Interviewer: The target is a cyanophage outer membrane protein-like beta-barrel domain-containing protein: MIKVLAVAVSGVLAGSAAWAGPYVNVENNAGYSGGDYLGATTDFHVGFEGAQDVYSYYVQGGPAYSSPQGEDGEFELSGKIGGNVQATDQFGVYGELSFITADEDPSVGSKIGVKYSF

The starting design is a 90-residue minibinder: NKVKKELKKEIKELKKLLKEAGFDRAEIILKRKYGKKDSKKKLSKDSGDFIFSTVEIRVSKKDGDLDFDIEEIKKIFKQQKKISKLLRKL

Predicted starting complex, target first:
Amino acid sequence: MIKVLAVAVSGVLAGSAAWAGPYVNVENNAGYSGGDYLGATTDFHVGFEGAQDVYSYYVQGGPAYSSPQGEDGEFELSGKIGGNVQATDQFGVYGELSFITADEDPSVGSKIGVKYSF
Amino acid sequence: NKVKKELKKEIKELKKLLKEAGFDRAEIILKRKYGKKDSKKKLSKDSGDFIFSTVEIRVSKKDGDLDFDIEEIKKIFKQQKKISKLLRKL
């Protein structure tokens, strides 16, 4: 049996409820199995987002550095497009489509999750 | 639990660093996926839990200004790595 627990923690330091414009997004994703480090990918993206009322969207892209354990790191191109419905001041539900380049075919992913803002 | 308390402390420090860097909007998103191997499986070599962690920092300034201080960016990246390591231990 595999149990998946996702915990999202986010905060807004000095933003307004209606926000649109460019941004920078740095995301580190690391994997572990049985205590063994599998590797990490760091995305360095520039993107554009927009928000109105409870709805928001974003598109972003840029280089990604993929460093599997025991191998030299490699730069790829990656990107994401997504949106969010903010049900309360603290809770939102989001969806996302993503890609990352590879030697043969790009990898494509999707996510659905919740965000909790402090 | 000590790890949760340490994580909260390090997130607070990250928020401080983001304010000092002068961003008008900052979001910190932490995700952790956890899978536990079923003990009744036939396969014997894979005995551990799966952990996948994400630390995402999204920042912007008003009017789309992306001129950031590199020294402040370095501090933020160091803190991001520290938080990522703590997420592994939850």
């Amino acid at each position: 049996m595999i149990k998946v627990l996702a915990v999202a923690v986010s905060g807004v330091l000095a933003g307004s409820a209606a926000w649109a414009g460019p941004y920078v997004n740095v995301e580190n994703n690391a994997g572990y199995s049985g205590g063994d480090y599998l590797g990490a990918t760091t995305d360095f993206h520039v993107g554009f987002e927009g928000a109105q009322d409870v709805y928001s969207y974003y598109v972003q892209g840029g280089p990604a550095y993929s460093s599997p354990q025991g191998e030299d790191g490699e730069f790829e191109l990656s990107g994401k497009i997504g949106g969010n419905v903010q049900a309360t001041d603290q809770f939102g539900v989001y969806g996302e489509l993503s890609f990352i380049t590879a030697d043969e075919d790009p990898s494509v992913g999707s996510k659905i999750g919740v965000k909790y803002s402090f | 639990n000590k790890v949760k308390k340490e994580l909260k402390k390090e997130i607070k420090e990250l928020k401080k660093l983001l304010k000092e860097a002068g961003f008008d909007r900052a979001e910190i998103i932490l995700k952790r996926k956890y899978g536990k191997k079923d003990s009744k499986k036939k396969l014997s070599k894979d005995s551990g839990d799966f952990i996948f962690s994400t630390v995402e920092i999204r920042v912007s300034k008003k009017d789309g200004d992306l001129d950031f201080d590199i020294e402040e960016i370095k501090k933020i990246f160091k803190q991001q790595k520290k938080i990522s390591k703590l997420l592994r231990k939850l």

Where do they meet?

Designer: The binder's second strand pairs with the target's Val24 to Gly34, its first strand touches the target's N-terminal stretch, and its helices add side-chain contacts. Every structure and binding outcome here is predicted, not measured. Each candidate is compared with the parent, the best design so far.

Interviewer: Does Lys31Tyr/Ile57Ser/Phe77Leu leave binding intact?

Designer: No, predicted binding is impaired, with no reliable placement on the target. Replacing Lys31 removes a like charge near target Lys111, but Ile57 pairs with target Val26, and Phe77 touches target Val26 and Phe44. Shrinking those two may cost hydrophobic support.

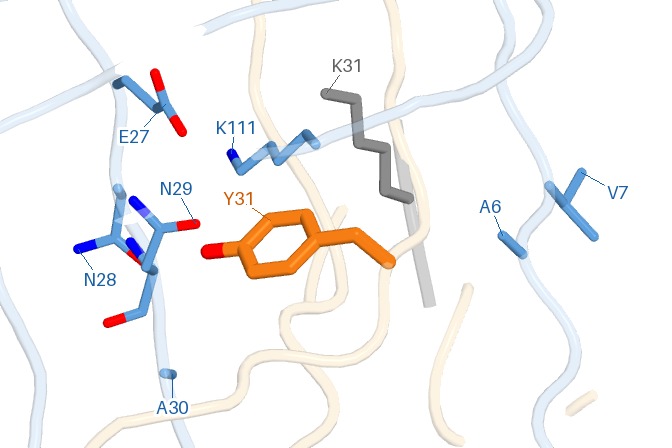
Lys31Tyr overlaid on the parent's pose near target Ala6, Glu27 and Lys111, with the old side chain gray, the new orange and target residues blue. Throughout, dashed lines are the polar contacts of just the one model drawn; the discussion ignores those that don't recur across predictions.

Interviewer: Does Lys31Val/Val55Phe/Lys61Arg improve or worsen binding?

Designer: It worsens predicted binding, again without a dependable pose. Lys31's charge goes here too, and Lys61 only grazed target Trp19. Val55 pairs with target Asn28, where a bulky ring might disturb the strand, though no substitution can be singled out.

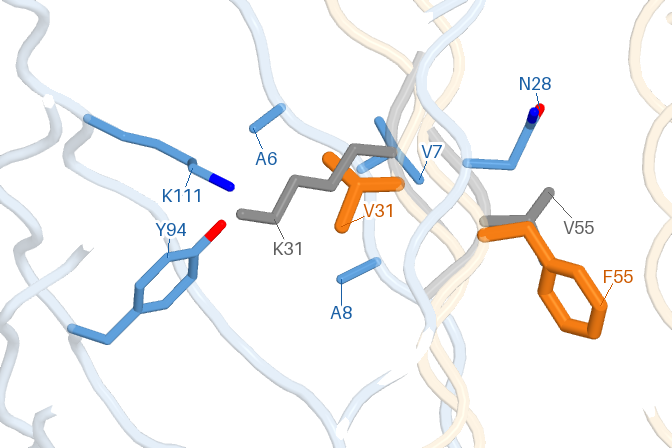
Lys31Val and Val55Phe with target Ala6, Asn28, Tyr94 and Lys111.

Interviewer: Assess whether Lys37Asn damages binding.

Designer: It doesn't; computed binding is stable. Neither side chain holds a lasting target contact, although binder Arg25 loses its salt bridge to target Glu49. The starting design remains the parent.

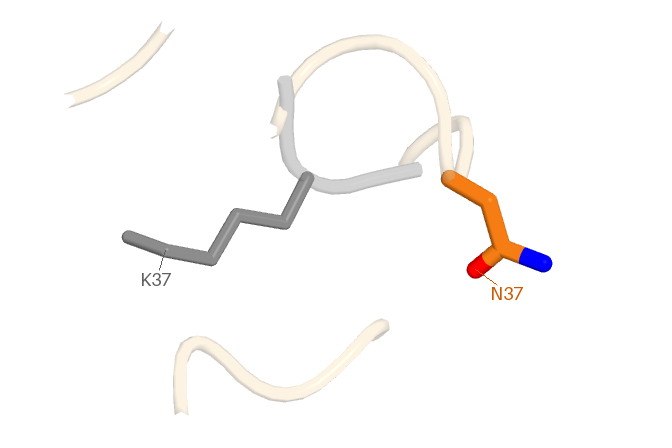
Lys37Asn, with the parent overlaid on the new pose and no target residue close enough to draw.

Interviewer: What happens to binding with Glu56Asn?

Designer: It is predicted to go up. Glu56 lay against target Asn25 and Glu27, putting two negative charges together. Asparagine still touches Glu27 and hydrogen-bonds to Asn25, so it probably trades repulsion for a polar bond. Binder Lys15 loses touch with target Leu13, but this becomes the parent.

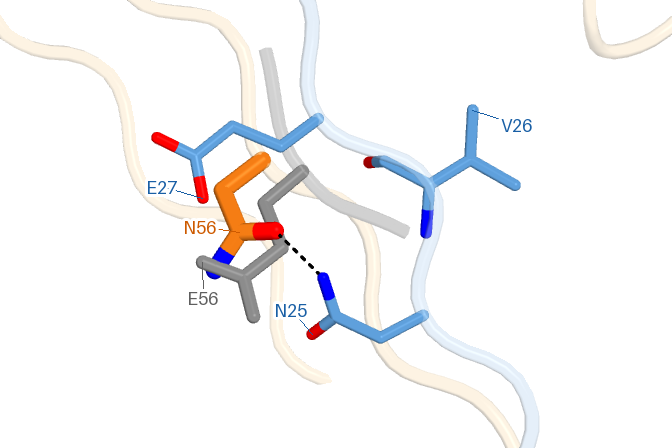
Glu56Asn beside target Asn25, Val26 and Glu27.

Interviewer: Is Asn56Arg/Leu66Val/Gln80Tyr bad news for binding?

Designer: Yes, very bad news in the prediction, which finds no convincing pose. Asn56 bonded to target Asn25, Gln80 bonded to the backbone of target Val26, and Leu66 rested on target Pro22 and Tyr23. Arginine could in principle complement target Glu27, but two well-placed amides are lost and the leucine is shortened.

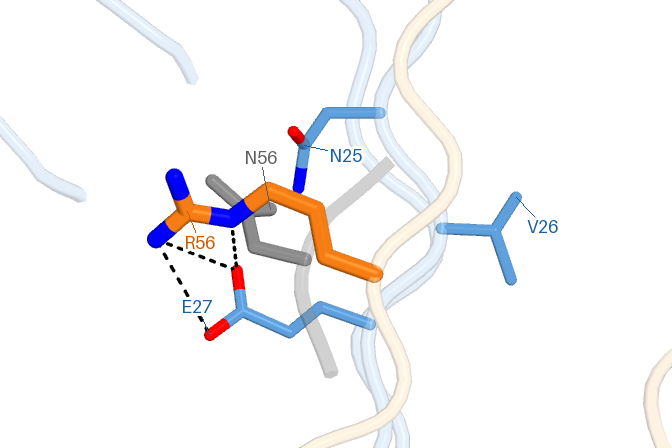
Asn56Arg beside target Asn25, Val26 and Glu27.

Interviewer: True or false: with Ser47Asp/Ser84Asn/Arg88His, the binder falls short of the parent.

Designer: False; it is predicted to bind better, and all three carry forward. Ser84 hydrogen-bonded to target Asn28, and the longer asparagine reaches that residue's backbone too, a plausible gain. His88 stays against target Tyr32 but loses arginine's bond to the target Gly35 backbone. Position 47 gives up a faint contact with target Ser33.

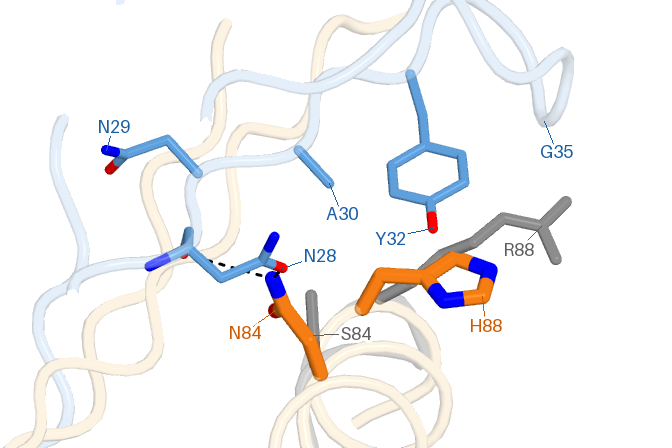
Ser84Asn and Arg88His near target Asn28, Tyr32 and Gly35.

Interviewer: Does Asp49Glu leave binding intact?

Designer: Yes, predicted binding is essentially untouched. Both residues pair with target Gly34 through the backbone, which needs no particular side-chain length. The parent keeps aspartate.

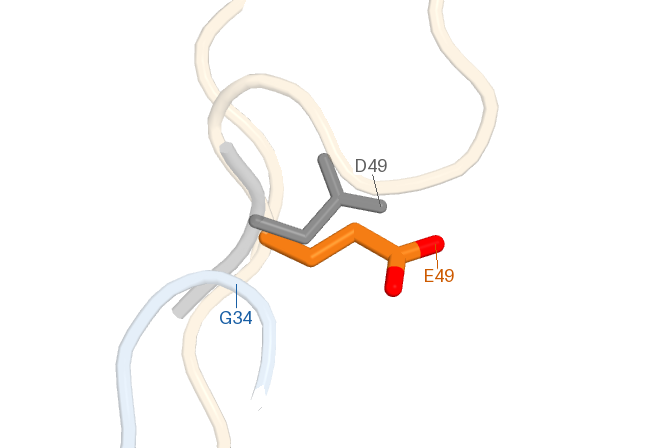
Asp49Glu beside target Gly34.

Interviewer: Does Glu27Asn/Ile57Lys/Arg58Glu improve or worsen binding?

Designer: It worsens predicted binding sharply, leaving no trustworthy pose. Arg58 lay on target Tyr23, bonded to target Asn25 and Gln60, and formed a salt bridge with target Glu49, which glutamate would likely repel. Lysine also puts a charge where Ile57 paired with target Val26. Binder Glu27 only brushed target Leu13.

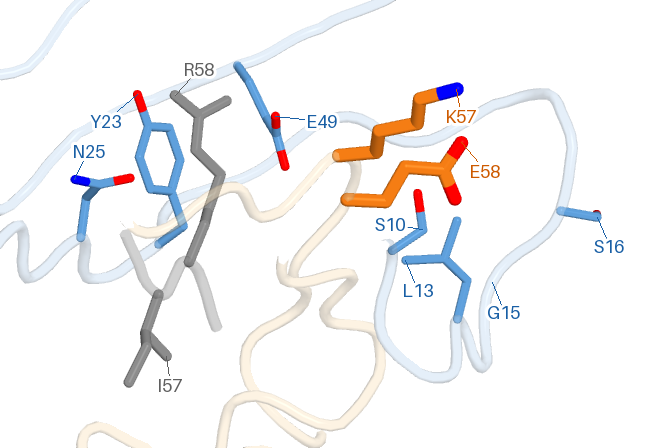
Arg58Glu and Ile57Lys overlaid on the parent's pose, with target Tyr23, Asn25 and Glu49.

Interviewer: Assess whether Ser60Val/Phe68Asp damages binding.

Designer: It does; predicted binding suffers badly, and the placement becomes uncertain. Ser60 sat against target Trp19 and Tyr23, where valine may crowd. Phe68 covered target Val24, a hydrophobic neighbour that would suit aspartate poorly. Either could be responsible.

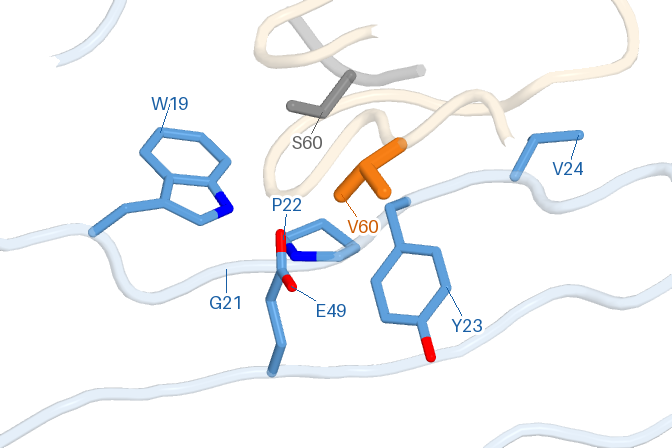
Ser60Val overlaid on the parent's pose, near target Trp19, Tyr23 and Val24.

Interviewer: What happens to binding with Val55Thr?

Designer: It is expected to go down. The backbone pairing with target Asn28 survives, but binder Gln80 no longer rests against that residue. Threonine has valine's shape with a hydroxyl replacing a methyl, so the position seems to prefer a nonpolar side chain.

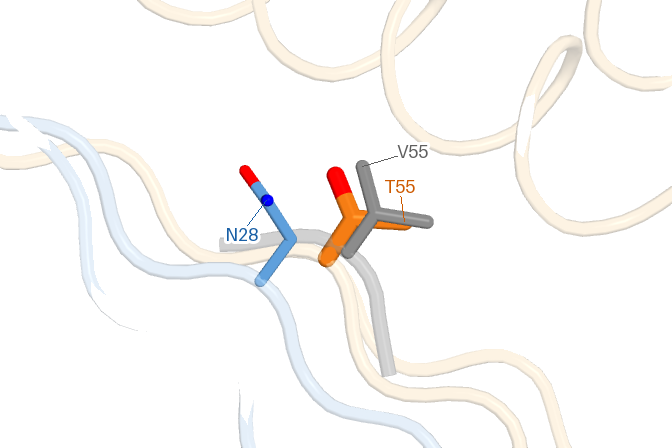
Val55Thr beside target Asn28.

Interviewer: Is Ile29Thr/Phe52Gln/Ile73Leu bad news?

Designer: No, the prediction is good news, and this becomes the parent. Ile29 skimmed target Val9, whereas threonine settles against target Ser10. Phe52 lay over target Gly31, whereas glutamine hydrogen-bonds to target Asn29. Position 73 has no lasting target contact either way. Some nearby packing is lost, but polar side chains may better match these polar neighbours.

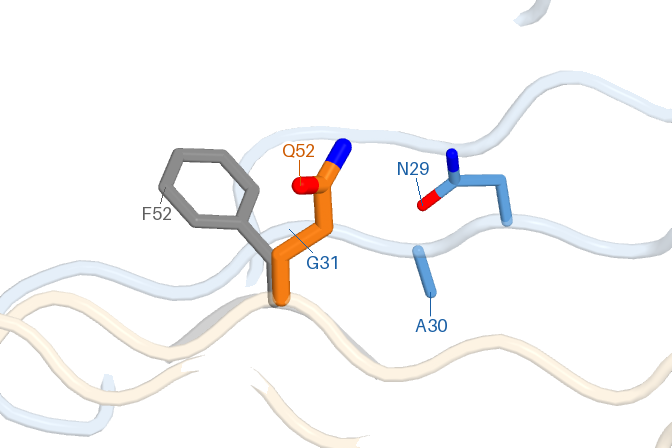
Phe52Gln with target Asn29, Ala30 and Gly31.

Interviewer: True or false: Lys31Glu/Arg32Lys/Ser53Tyr binds less well than the parent.

Designer: False; predicted binding improves, and all three stay. Where Lys31 faced a like charge, glutamate forms a salt bridge with target Lys111, bonds to target Tyr94 and touches target Ala6 and Ala8. Tyrosine and valine here offered no opposite charge. Tyr53 keeps the pairing with target Ala30 and adds contact with target Tyr32, while position 32 still pairs with target Val7. Binder residues 27 to 29 also gain bonds to target Ser10, so the credit may be shared.

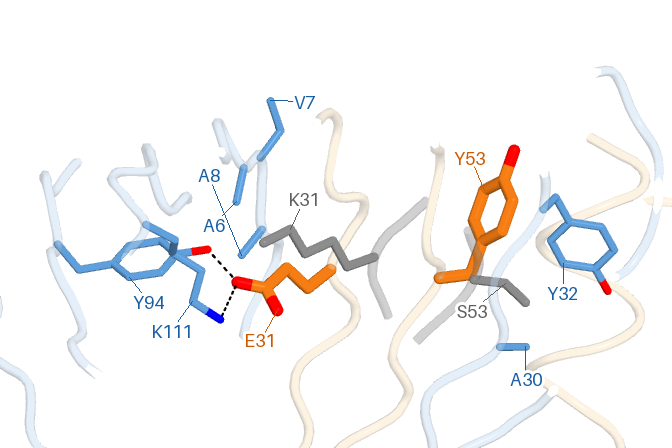
Lys31Glu and Ser53Tyr with target Tyr32, Tyr94 and Lys111.

Interviewer: Does Arg25Ile/Arg58Met/Leu66Asn leave binding intact?

Designer: No, predicted binding is severely impaired, with no credible pose. Both arginines formed salt bridges with target Glu49. Arg25 also lay along target Val12, Ala14 and Trp19, and Arg58 bonded to target Tyr23, Asn25 and Gln60. Nonpolar replacements cannot make those polar bonds, and asparagine probably suits Leu66's place on target Pro22, Tyr23 and Val46 poorly.

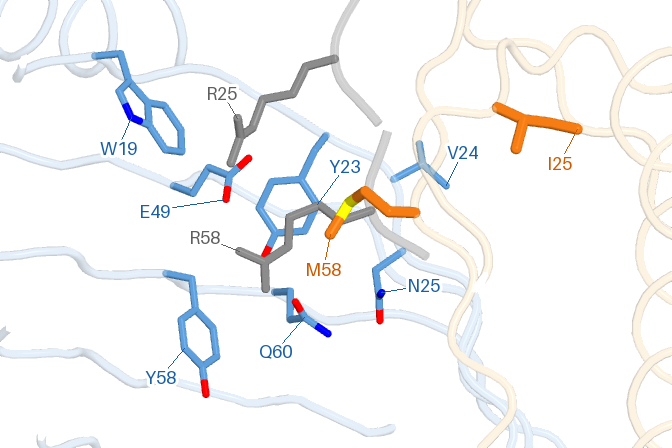
Arg58Met and Arg25Ile near target Trp19, Tyr23, Glu49 and Gln60.

Interviewer: Does Tyr34Phe/Asp49Tyr improve or worsen binding?

Designer: It improves predicted binding, and both carry forward. Each position keeps its backbone bonding, 34 with target Leu5 and 49 with target Ser33. Further along, binder Lys36 and Asp38 now pair with target Lys3 and Met1, and Lys37 touches target Ile2. The longer pairing may help, though the contacts don't show how the substitutions cause it.

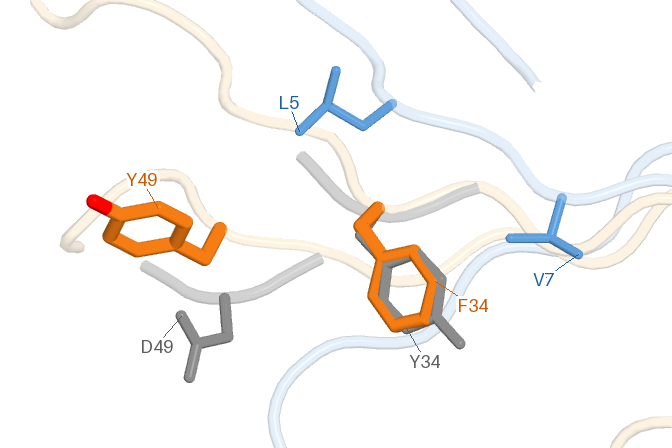
Tyr34Phe and Asp49Tyr, with target Leu5 and Val7.

Interviewer: Assess whether Ala26Val damages binding.

Designer: It does; computed binding suffers heavily. Ala26 paired with the backbone of target Leu13 and Ala14, while valine only touches Leu13. Binder Asp24 and Arg25 lose their bonds to target Gly15 and Ser16. The extra bulk seems to pry the strands apart, despite new contacts elsewhere.

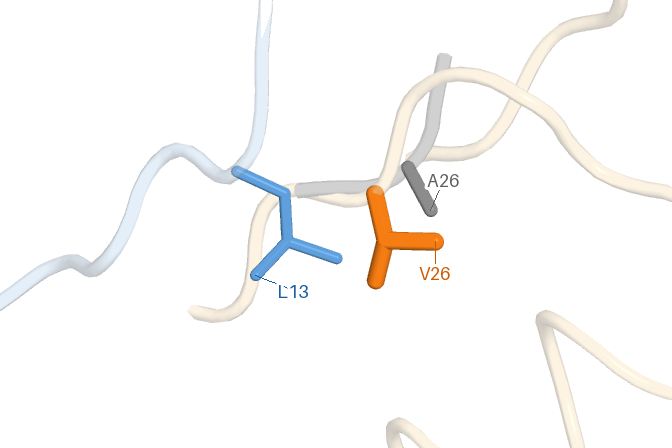
Ala26Val beside target Leu13.

Interviewer: What happens with Ala26Trp/Leu30Val/Ser60Phe?

Designer: Predicted binding drops steeply, and the pose shifts. Trp26 loses hold of target Leu13 and Ala14, and Val30 no longer pairs with target Val9. Phe60 touches target Tyr23 and Glu49 but lacks serine's hydrogen bond to target Trp19. This fits limited room at 26 and 60.

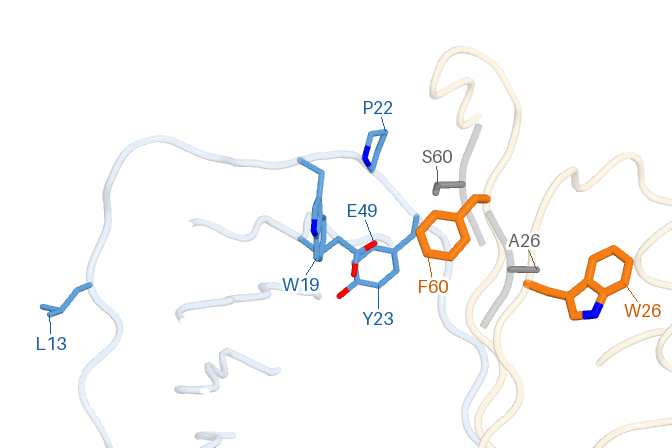
Ser60Phe and Ala26Trp with target Leu13, Trp19, Tyr23 and Glu49.

Interviewer: Is Phe68Tyr bad news?

Designer: No, it is predicted to be neither good nor bad. Either ring covers target Val24, and the added hydroxyl makes no new target contact. The parent keeps phenylalanine.

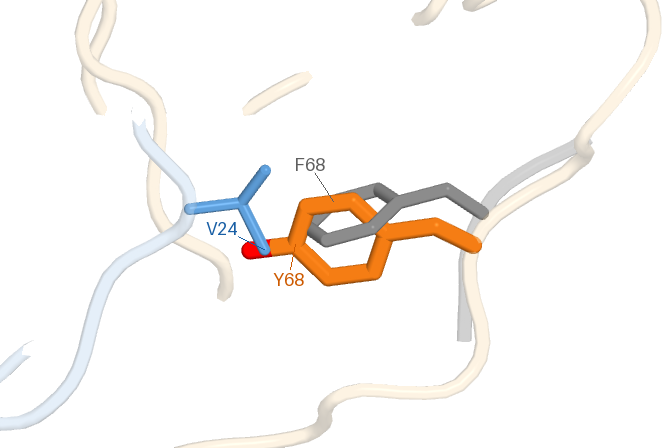
Phe68Tyr beside target Val24.

Interviewer: Which design comes out best?

Designer: The Tyr34Phe/Asp49Tyr candidate, carrying Glu56Asn, Ser47Asp/Ser84Asn/Arg88His, Ile29Thr/Phe52Gln/Ile73Leu and Lys31Glu/Arg32Lys/Ser53Tyr. It is predicted to bind far better than the start, with a confidently modelled interface.

Its sequence is: NKVKKELKKEIKELKKLLKEAGFDRAEITLEKKFGKKDSKKKLSKDDGYFIQYTVNIRVSKKDGDLDFDIEELKKIFKQQKKINKLLHKL

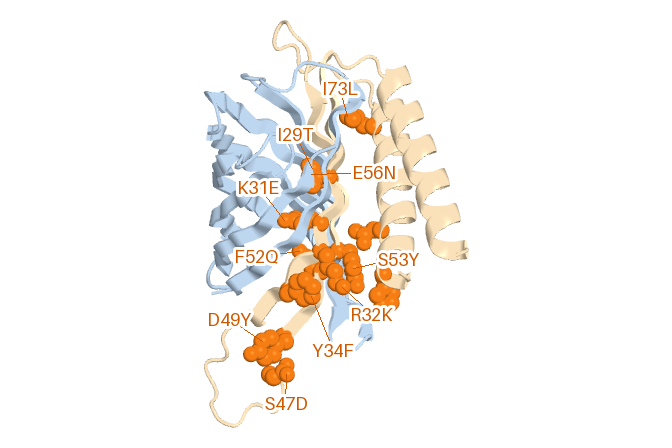
The final complex, with the target pale blue, the binder pale orange and side chains that differ from the start as orange spheres.

Interviewer: What does this target want from a binder?

Designer: The predictions favor two paired strands, one along target Met1 to Gly15 and the other along target Val24 to Tyr32. Single substitutions give the clearest guidance: small alanine at binder position 26, nonpolar valine at 55, and a neutral amide at 56 beside target Asn25 and Glu27.

Grouped substitutions suggest, less firmly, glutamate at 31 for target Lys111, arginines at 25 and 58 near target Trp19 and Glu49, and serine at 60. Polar side chains at 29, 52, 80 and 84 appear to suit target Ser10 and the stretch from Val26 to Asn29. Hydrophobic ones appear to suit 57 and 66, with rings at 53 and 68 against target Tyr32 and Val24.

The predictions disfavor bulk at 26 and probably 60, like charges facing target Glu27, Glu49 or Lys111, and polar replacements at the hydrophobic positions.